Mutating a minibinder against a Nocardia DUF1877 family protein

The target is a DUF1877 family protein from Nocardia, or possibly one domain of it.

Target sequence: MGAVMSFSRVSTAELEMAMRHKDIAEEFLAGYEPSADDPSGYLDKAWGGLNYLLEAAGTGVDLFFTPTPLPIGEYNGWTAQEVARTAEILSKTPFSKLAEHYNGVRMVEAQVYPNLWGDTRNDGLGYLREYYTKLVAVFQHAAEHDAGLLQHFG

Starting binder sequence: SDEERAEVKAAFEEHKDELLEIYRKIAAEVGGADKLTPESKREILSNVREFLESVGFLDGLDENEKQVRVYKMVNLIPNSQ

Predicted starting complex, target first:
């Protein structure tokens, strides 16, 4: 049990209302069901490693500090503009560019969560590659719909 | 776990003023929350961690557990005025 991060597509109108009104946010989340056609935005514990690599590659993408908190803890909102900008950057950033910055020793020294990067028995790079594919897909799909993203972090 | 989420939320509410002040002070130093740099973001995380250590909220935890609590705490802090 640790900290996991996931993303789900949400319309701009739904997000704006949920960000301003706790009761509306609670009702929205209680009835929320992602479309079966939406790509999975579940990143597991990979968010820290991906965030480290995205910073090291100079992309300016920040999975943790970019969104705005909802009035319900553990949920954050990415506006459609933030999604579109991030999706554009990700479309120009193949995983091979991120992989150049992978260094298990440095990542442990930098305290990158979940601190598994120094153990050579872990395929940390493969783990990050798998979840990067999911990150790009969920952002691109949301951007294609001019939508925002609901982020759960907990 | 639900228990961990509840403990983090309770600690946030207990120490809200101090946690918000850490965030607001660092954001103000760089000209607003929209101007945070990787360095200032690391400073926020470091200062929140130091605070949580000072009040005993991280006692008895291993390093991964401490990091989880710090990130979850920072995630609860509003990032606008």
């Amino acid at each position: 049990m640790g900290a996991v991060m996931s993303f789900s597509r949400v319309s701009t109108a739904e997000l704006e209302m949920a960000m301003r009104h706790k009761d509306i946010a609670e009702e929205f989340l209680a009835g929320y069901e992602p479309s079966a056609d939406d790509p999975s935005g579940y990143l597991d514990k990979a968010w820290g490693g991906l965030n480290y690599l995205l910073e090291a590659a100079g992309t300016g993408v920040d999975l943790f500090f970019t969104p705005t908190p909802l009035p319900i803890g553990e949920y954050n909102g990415w506006t459609a503009q933030e999604v579109a900008r991030t999706a554009e950057i990700l479309s120009k950033t193949p995983f091979s560019k991120l992989a150049e910055h992978y260094n298990g020793v440095r990542m442990v020294e930098a305290q990158v969560y979940p601190n598994l990067w120094g153990d050579t028995r872990n395929d940390g790079l493969g783990y990050l590659r798998e979840y990067y594919t999911k990150l790009v897909a969920v952002f691109q799909h949301a951007a294609e719909h001019d939508a925002g993203l609901l982020q759960h972090f907990g | 776990s639900d228990e961990e989420r509840a403990e983090v939320k309770a600690a946030f509410e207990e120490h809200k003023d101090e946690l918000l002040e850490i965030y607001r002070k660092i954001a103000a130093e760089v000209g607003g929350a929209d101007k945070l740099t990787p360095e200032s973001k690391r400073e926020i995380l470091s200062n929140v961690r130091e605070f949580l250590e000072s009040v005993g909220f991280l006692d008895g935890l291993d390093e991964n557990e401490k990091q989880v609590r710090v990130y979850k705490m920072v995630n609860l802090i509003p990032n606008s005025q």

All structures and changes in binding described here were predicted by computer, not measured.

Variant 1. With N64D, the binder's predicted hold was neither firmer nor looser than that of the reference, the best design so far, which here was the starting one. N64, in the binder's third helix, had rested on the target's P114 and hydrogen-bonded to its backbone. Aspartate bonded to the backbone of target N115 instead and touched Y113, P114 and N115. One backbone bond for another appeared to be an even trade, and the mutation was dropped.

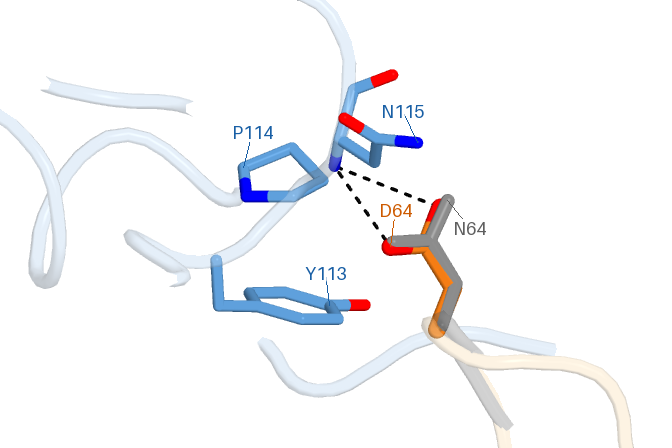
N64D beside target Y113, P114 and N115, with the old side chain in gray, the new one in orange and target residues in blue. Here and below, any dashes link polar atoms that lie close in one sampled model; the description keeps to bonds found in a majority of the models.

Variant 2. V68A looked like a better binder than the reference in the prediction. The valine, in helix 3, had lain against target G2, A3 and Y113. Alanine touched only Y113, while the binder's K72 gained a hydrogen bond to the backbone of target G2. A smaller side chain may have let the helix settle more comfortably against the target's N-terminus. This variant became the reference.

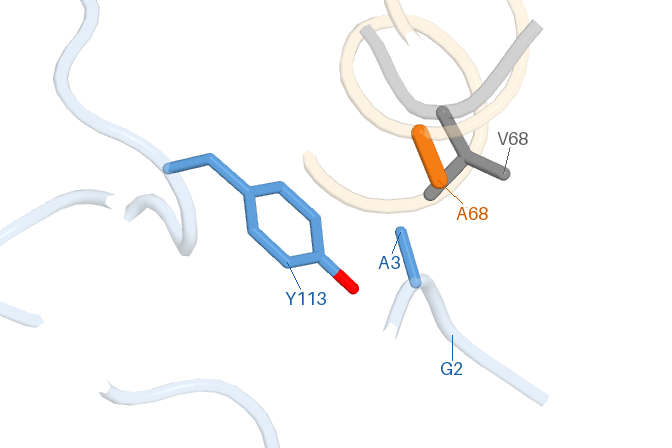
V68A with target G2, A3 and Y113.

Variant 3. E63I and P78M, both in helix 3, were together predicted to bind the target more tightly. Isoleucine leaned on target N115, as the glutamate had. The proline had made no lasting contact, whereas methionine reached target F64 and F65. A flexible, nonpolar side chain suits those aromatic rings, and removing a proline may also have steadied the helix, but neither mutation was tested alone. Both were carried forward.

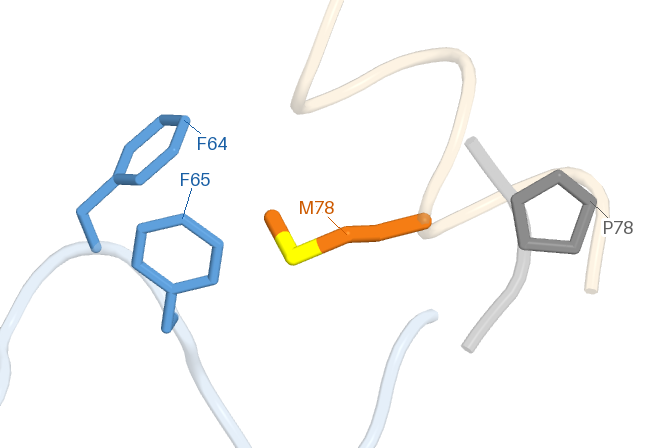
P78M with target F64 and F65.

Variant 4. I44V with I63T came out neutral for predicted binding. In the binder's second helix, valine kept the isoleucine's contact with target F65, and threonine at 63 still touched target N115. Binder K41 stopped packing against target D62, at no evident cost. Both mutated sites seemed to tolerate a smaller side chain, and the reference stayed as it was.

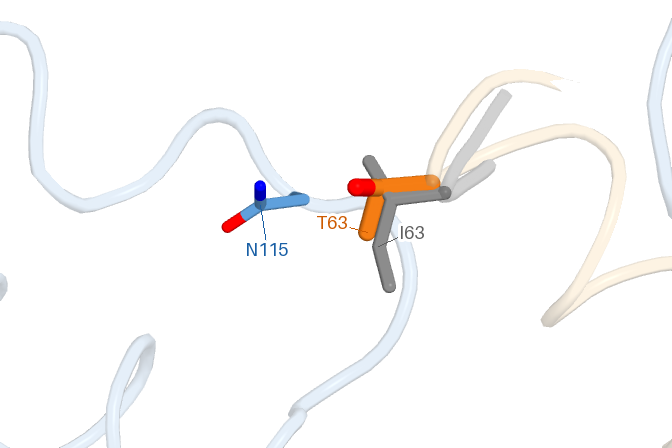
I63T next to target N115.

Variant 5. N75Q with M78R was likely on par with the reference, according to the prediction. Glutamine stayed against target F64 and F153 but lost the asparagine's hydrogen bonds to target N76 and the G73 backbone. Arginine kept the contact with F65 and bonded to the backbone of F64 and T66. Gains may have offset losses, or both changes may have mattered little. Neither was kept.

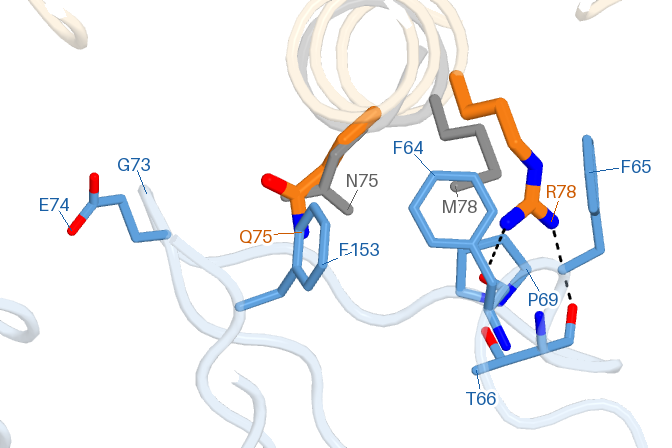
N75Q and M78R among target F64, F65, T66, G73 and F153.

Variant 6. With K72L and N79Y, the modelled grip was about the same. Leucine gave up the lysine's bond to target G2 and its contact with A3, lying against the strand residues F153 and G154. Tyrosine, near the end of helix 3, exchanged a contact with target G73 and a bond to the Y75 backbone for packing against P69, P71 and N76. Binder K41 again lost its packing on D62. New nonpolar contact may have made up for the missing bonds, but the reference was unchanged.

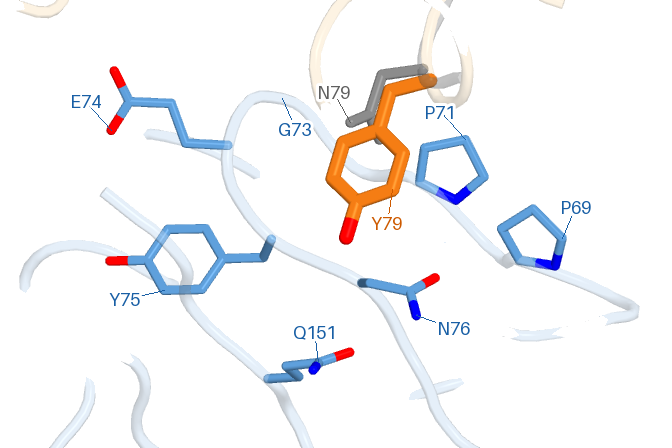
N79Y with target P69, P71, G73, Y75 and N76.

Variant 7. L36Q with Q67L left the computed hold no firmer and no looser. L36, in a binder loop, had only grazed target F65, and glutamine made no consistent contact there. In helix 3, leucine at 67 lost the hydrogen bond to the backbone of target Q111 but packed against Q111 and Y113. That bond appeared replaceable, and the pair was set aside.

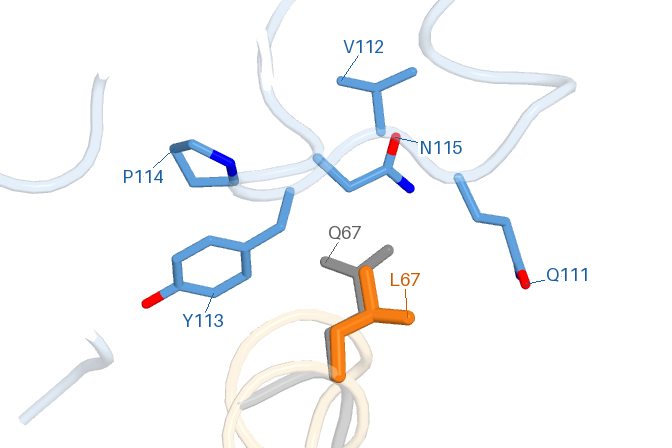
Q67L along the target loop from Q111 to N115.

Variant 8. K41G with K72R looked like a far worse binder in the prediction. K41, in helix 2, had formed a salt bridge with target D62 and packed against D62 and F65; glycine merely brushed F65. Arginine at 72 kept the bond to target G2 and the contact with G154, though not A3. Elsewhere, binder M78 picked up target P69, and A68 lost a contact it had been making with G2. The missing salt bridge, along with glycine's tendency to weaken helices, seemed the likelier cause, though the pairing left that unproven. Both were discarded.

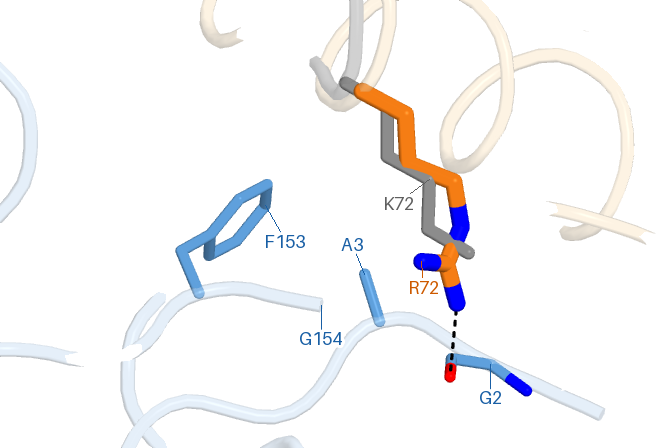
K72R with target G2, A3, F153 and G154.

Variant 9. I63V with V74P was predicted to bind much more loosely. Valine at 63 still touched target N115. V74 had sat against both F64 and F65 of the target, and proline kept only F65. Binder N64 lost its packing on N115, K72 its bond to G2, and N75 its contact with F64. Proline cannot donate a backbone hydrogen bond, so a distorted helix 3 would plausibly explain such scattered losses. The reference stood.

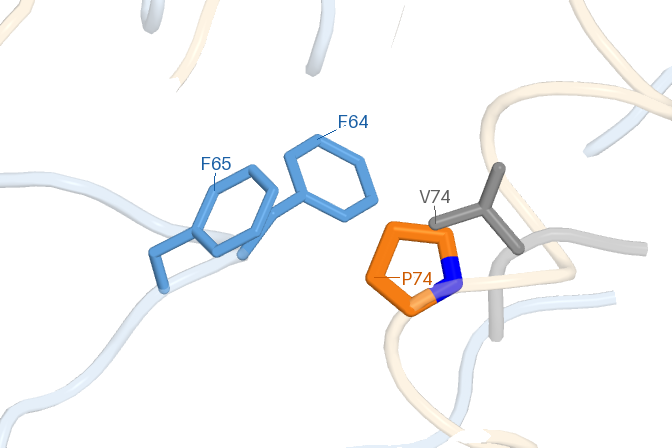
V74P with target F64 and F65.

Variant 10. N64D, now on the updated reference, was neutral for predicted binding. Asparagine and aspartate both packed against target P114 and N115 and bonded to the N115 backbone, although binder I63 lost touch with N115 in the variant. Either side chain can accept a hydrogen bond, which may be why the charge made little difference. N64 stayed.

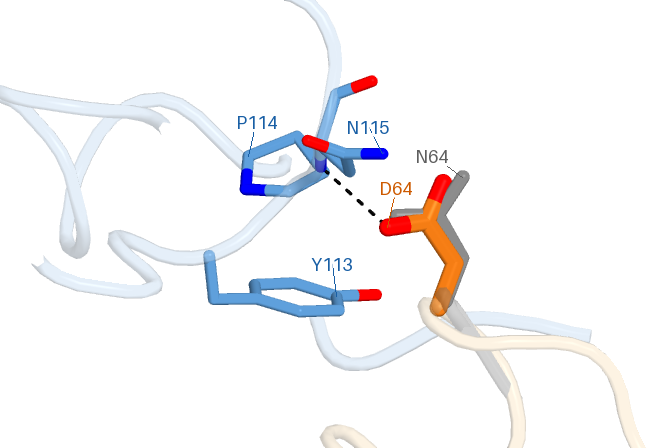
N64D with target Y113, P114 and N115.

Variant 11. L45F with M78V was computed to bind far more weakly than the reference. In helix 2, phenylalanine touched target F64 as well as the F65 that leucine had contacted, while valine at 78 lost F64 and kept F65. Binder K41 lost packing on D62, and A68 on G2. The bulky ring may have crowded the site, or the short, branched valine may have filled it poorly. The two could not be separated, and neither was kept.

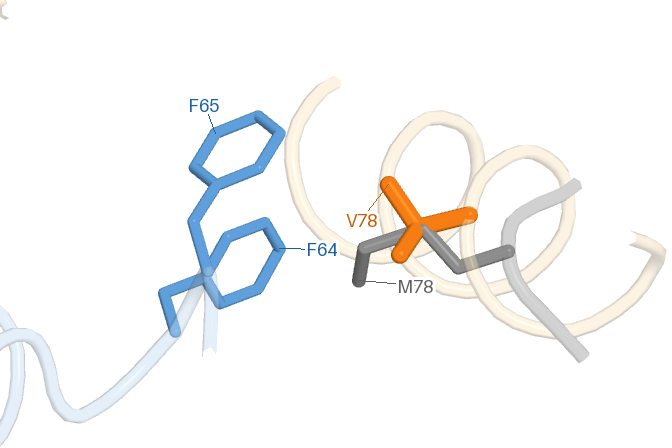
M78V with target F64 and F65.

Variant 12. With N79R, the binder was expected to grip about as well as before. Arginine replaced the asparagine's contacts at target G73 and Y75 with packing against P71 and E74 and a bond to the G73 backbone. This stretch of the target seemed to offer several comparable resting places. The mutation was not adopted.

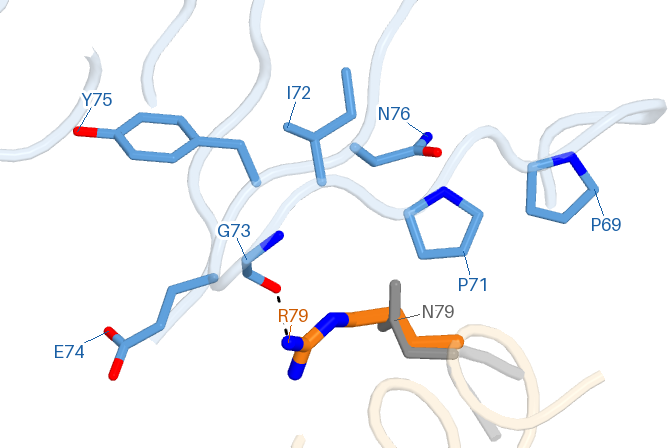
N79R with target P71, G73, E74 and Y75.

Variant 13. R5I with K72F gave a predicted hold no different from the reference's. R5, in the binder's first helix, had made a salt bridge with target E74, whereas isoleucine only skimmed M1 and E74. Binder K9 formed a bridge to E74 in its place, perhaps masking the loss. Phenylalanine at 72 gave up the bond to target G2 but lay against M1, A3, F153 and G154, while binder A68 lost G2. The reference was retained.

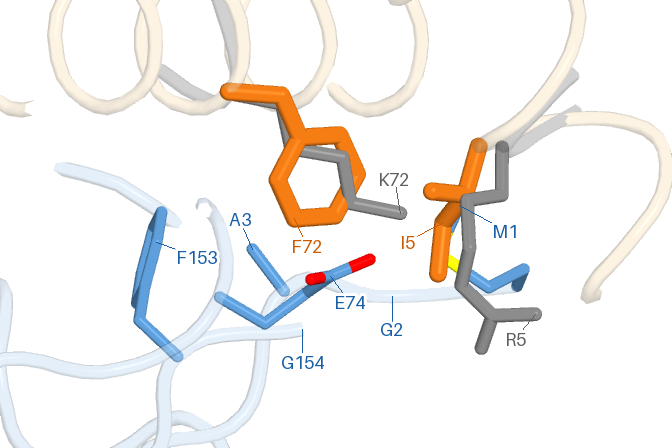
K72F and R5I with target M1, G2, A3, E74, F153 and G154.

Variant 14. L45R looked like a worse binder in the model. Leucine had packed against target F65, but arginine found no stable partner, and binder K41 lost its packing on D62. That second loss had also appeared in neutral variants, so the better explanation was probably the removal of a nonpolar neighbor from F65. L45 stayed.

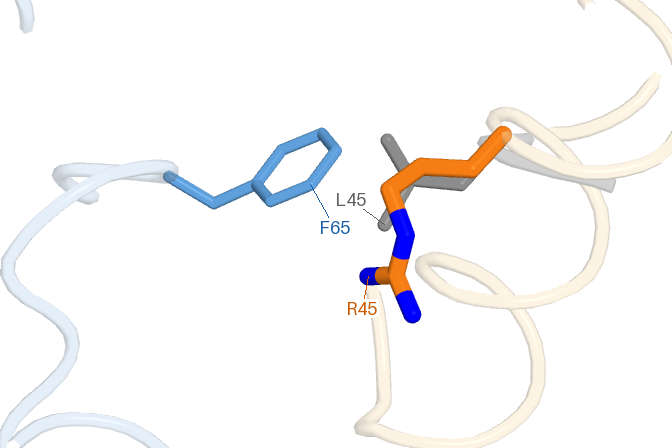
L45R near target F65.

Variant 15. K41D with N79I was predicted to bind far more loosely. Aspartate still touched target F65 but put a negative charge beside target D62, where lysine had made a salt bridge. Isoleucine at 79 traded the G73 and Y75 contacts for one with E74, and binder K9 gained a bridge to E74. Since position 79 had tolerated tyrosine and arginine, charge repulsion at 41 was the stronger suspect. Both mutations were dropped.

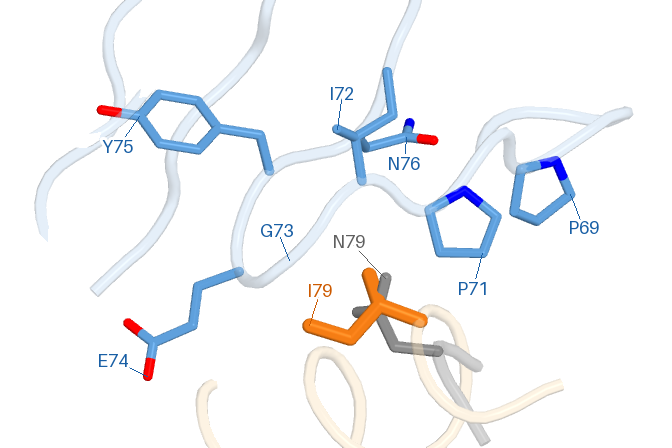
N79I with target G73, E74 and Y75.

Variant 16. L36G with K41R was a loss for predicted binding. Arginine preserved the salt bridge to target D62 and the packing against D62 and F65. Glycine lost only a faint touch on F65, as glutamine had earlier without apparent harm. The contacts did not explain this result; a floppier binder loop or a poorer fit for arginine were both possible. Neither mutation was kept.

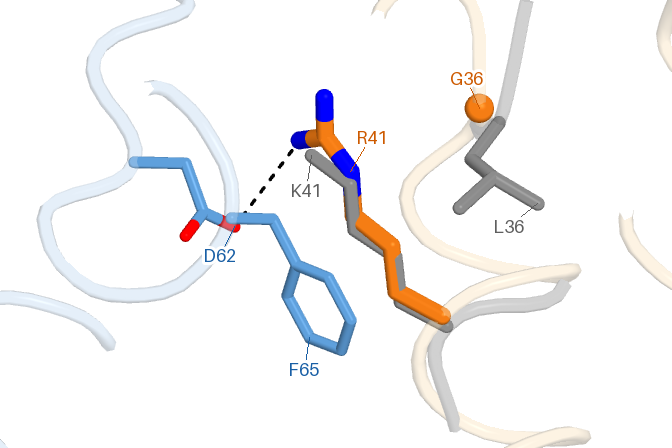
K41R and L36G with target D62 and F65.

Variant 17. Y71E was computed to be a far looser binder than the reference. The tyrosine, in the middle of helix 3, had nestled among four aromatic target residues: W47, F64, Y113 and F153. Glutamate reached only W47 and F153. Replacing a broad ring with a charged group in such nonpolar surroundings probably cost both packing and favorable contact with water. The mutation was rejected.

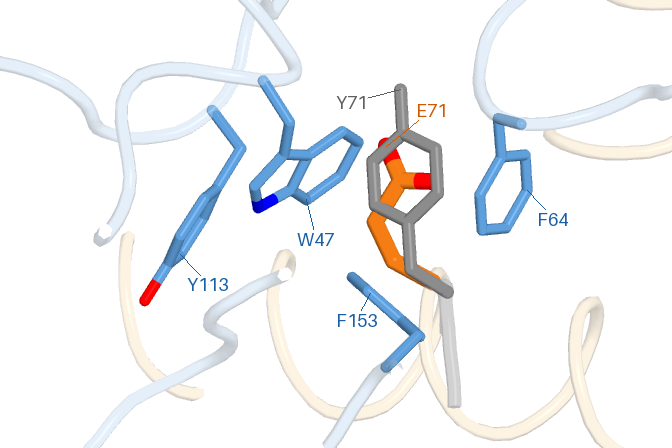
Y71E among target W47, F64, Y113 and F153.

The best design overall was variant 3, carrying E63I, V68A and P78M. It was predicted to bind better than the starting design, with a confidently modelled interface.

Final binder sequence: SDEERAEVKAAFEEHKDELLEIYRKIAAEVGGADKLTPESKREILSNVREFLESVGFLDGLDINEKQARVYKMVNLIMNSQ

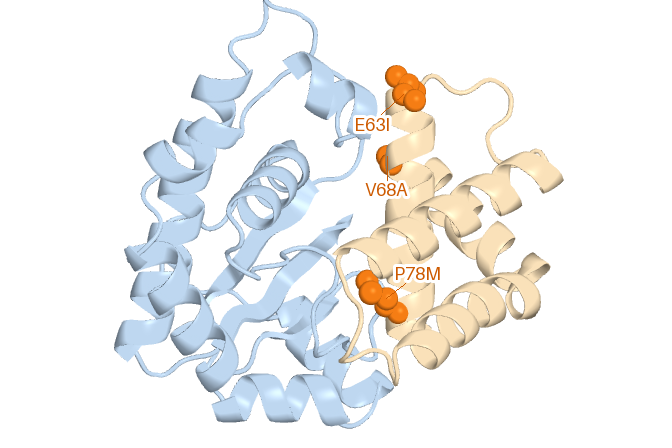
The final complex, with the target in pale blue, the binder in pale orange and the side chains that differ from the start as orange spheres.

For this target, the predictions favor a binder that covers its aromatic residues. That means tyrosine at binder position 71, against target W47, F64, Y113 and F153, and nonpolar side chains such as L45, V74 and M78 around target F64 and F65. Arginine also served at 78 in one pairing, so reach may matter more there than polarity. The predictions also favor a small alanine at 68, by the target's N-terminus, and lysine at 41, opposite target D62. Binder positions 5, 44, 63, 64, 67, 72, 75 and 79 each accepted a substitution, though mostly in pairs.

The clearest things to avoid, as computed, are glutamate at 71 and arginine at 45, each tested alone. Paired mutations also argue against glycine or a negative charge at 41, proline at 74, and the combinations L45F with M78V and L36G with K41R.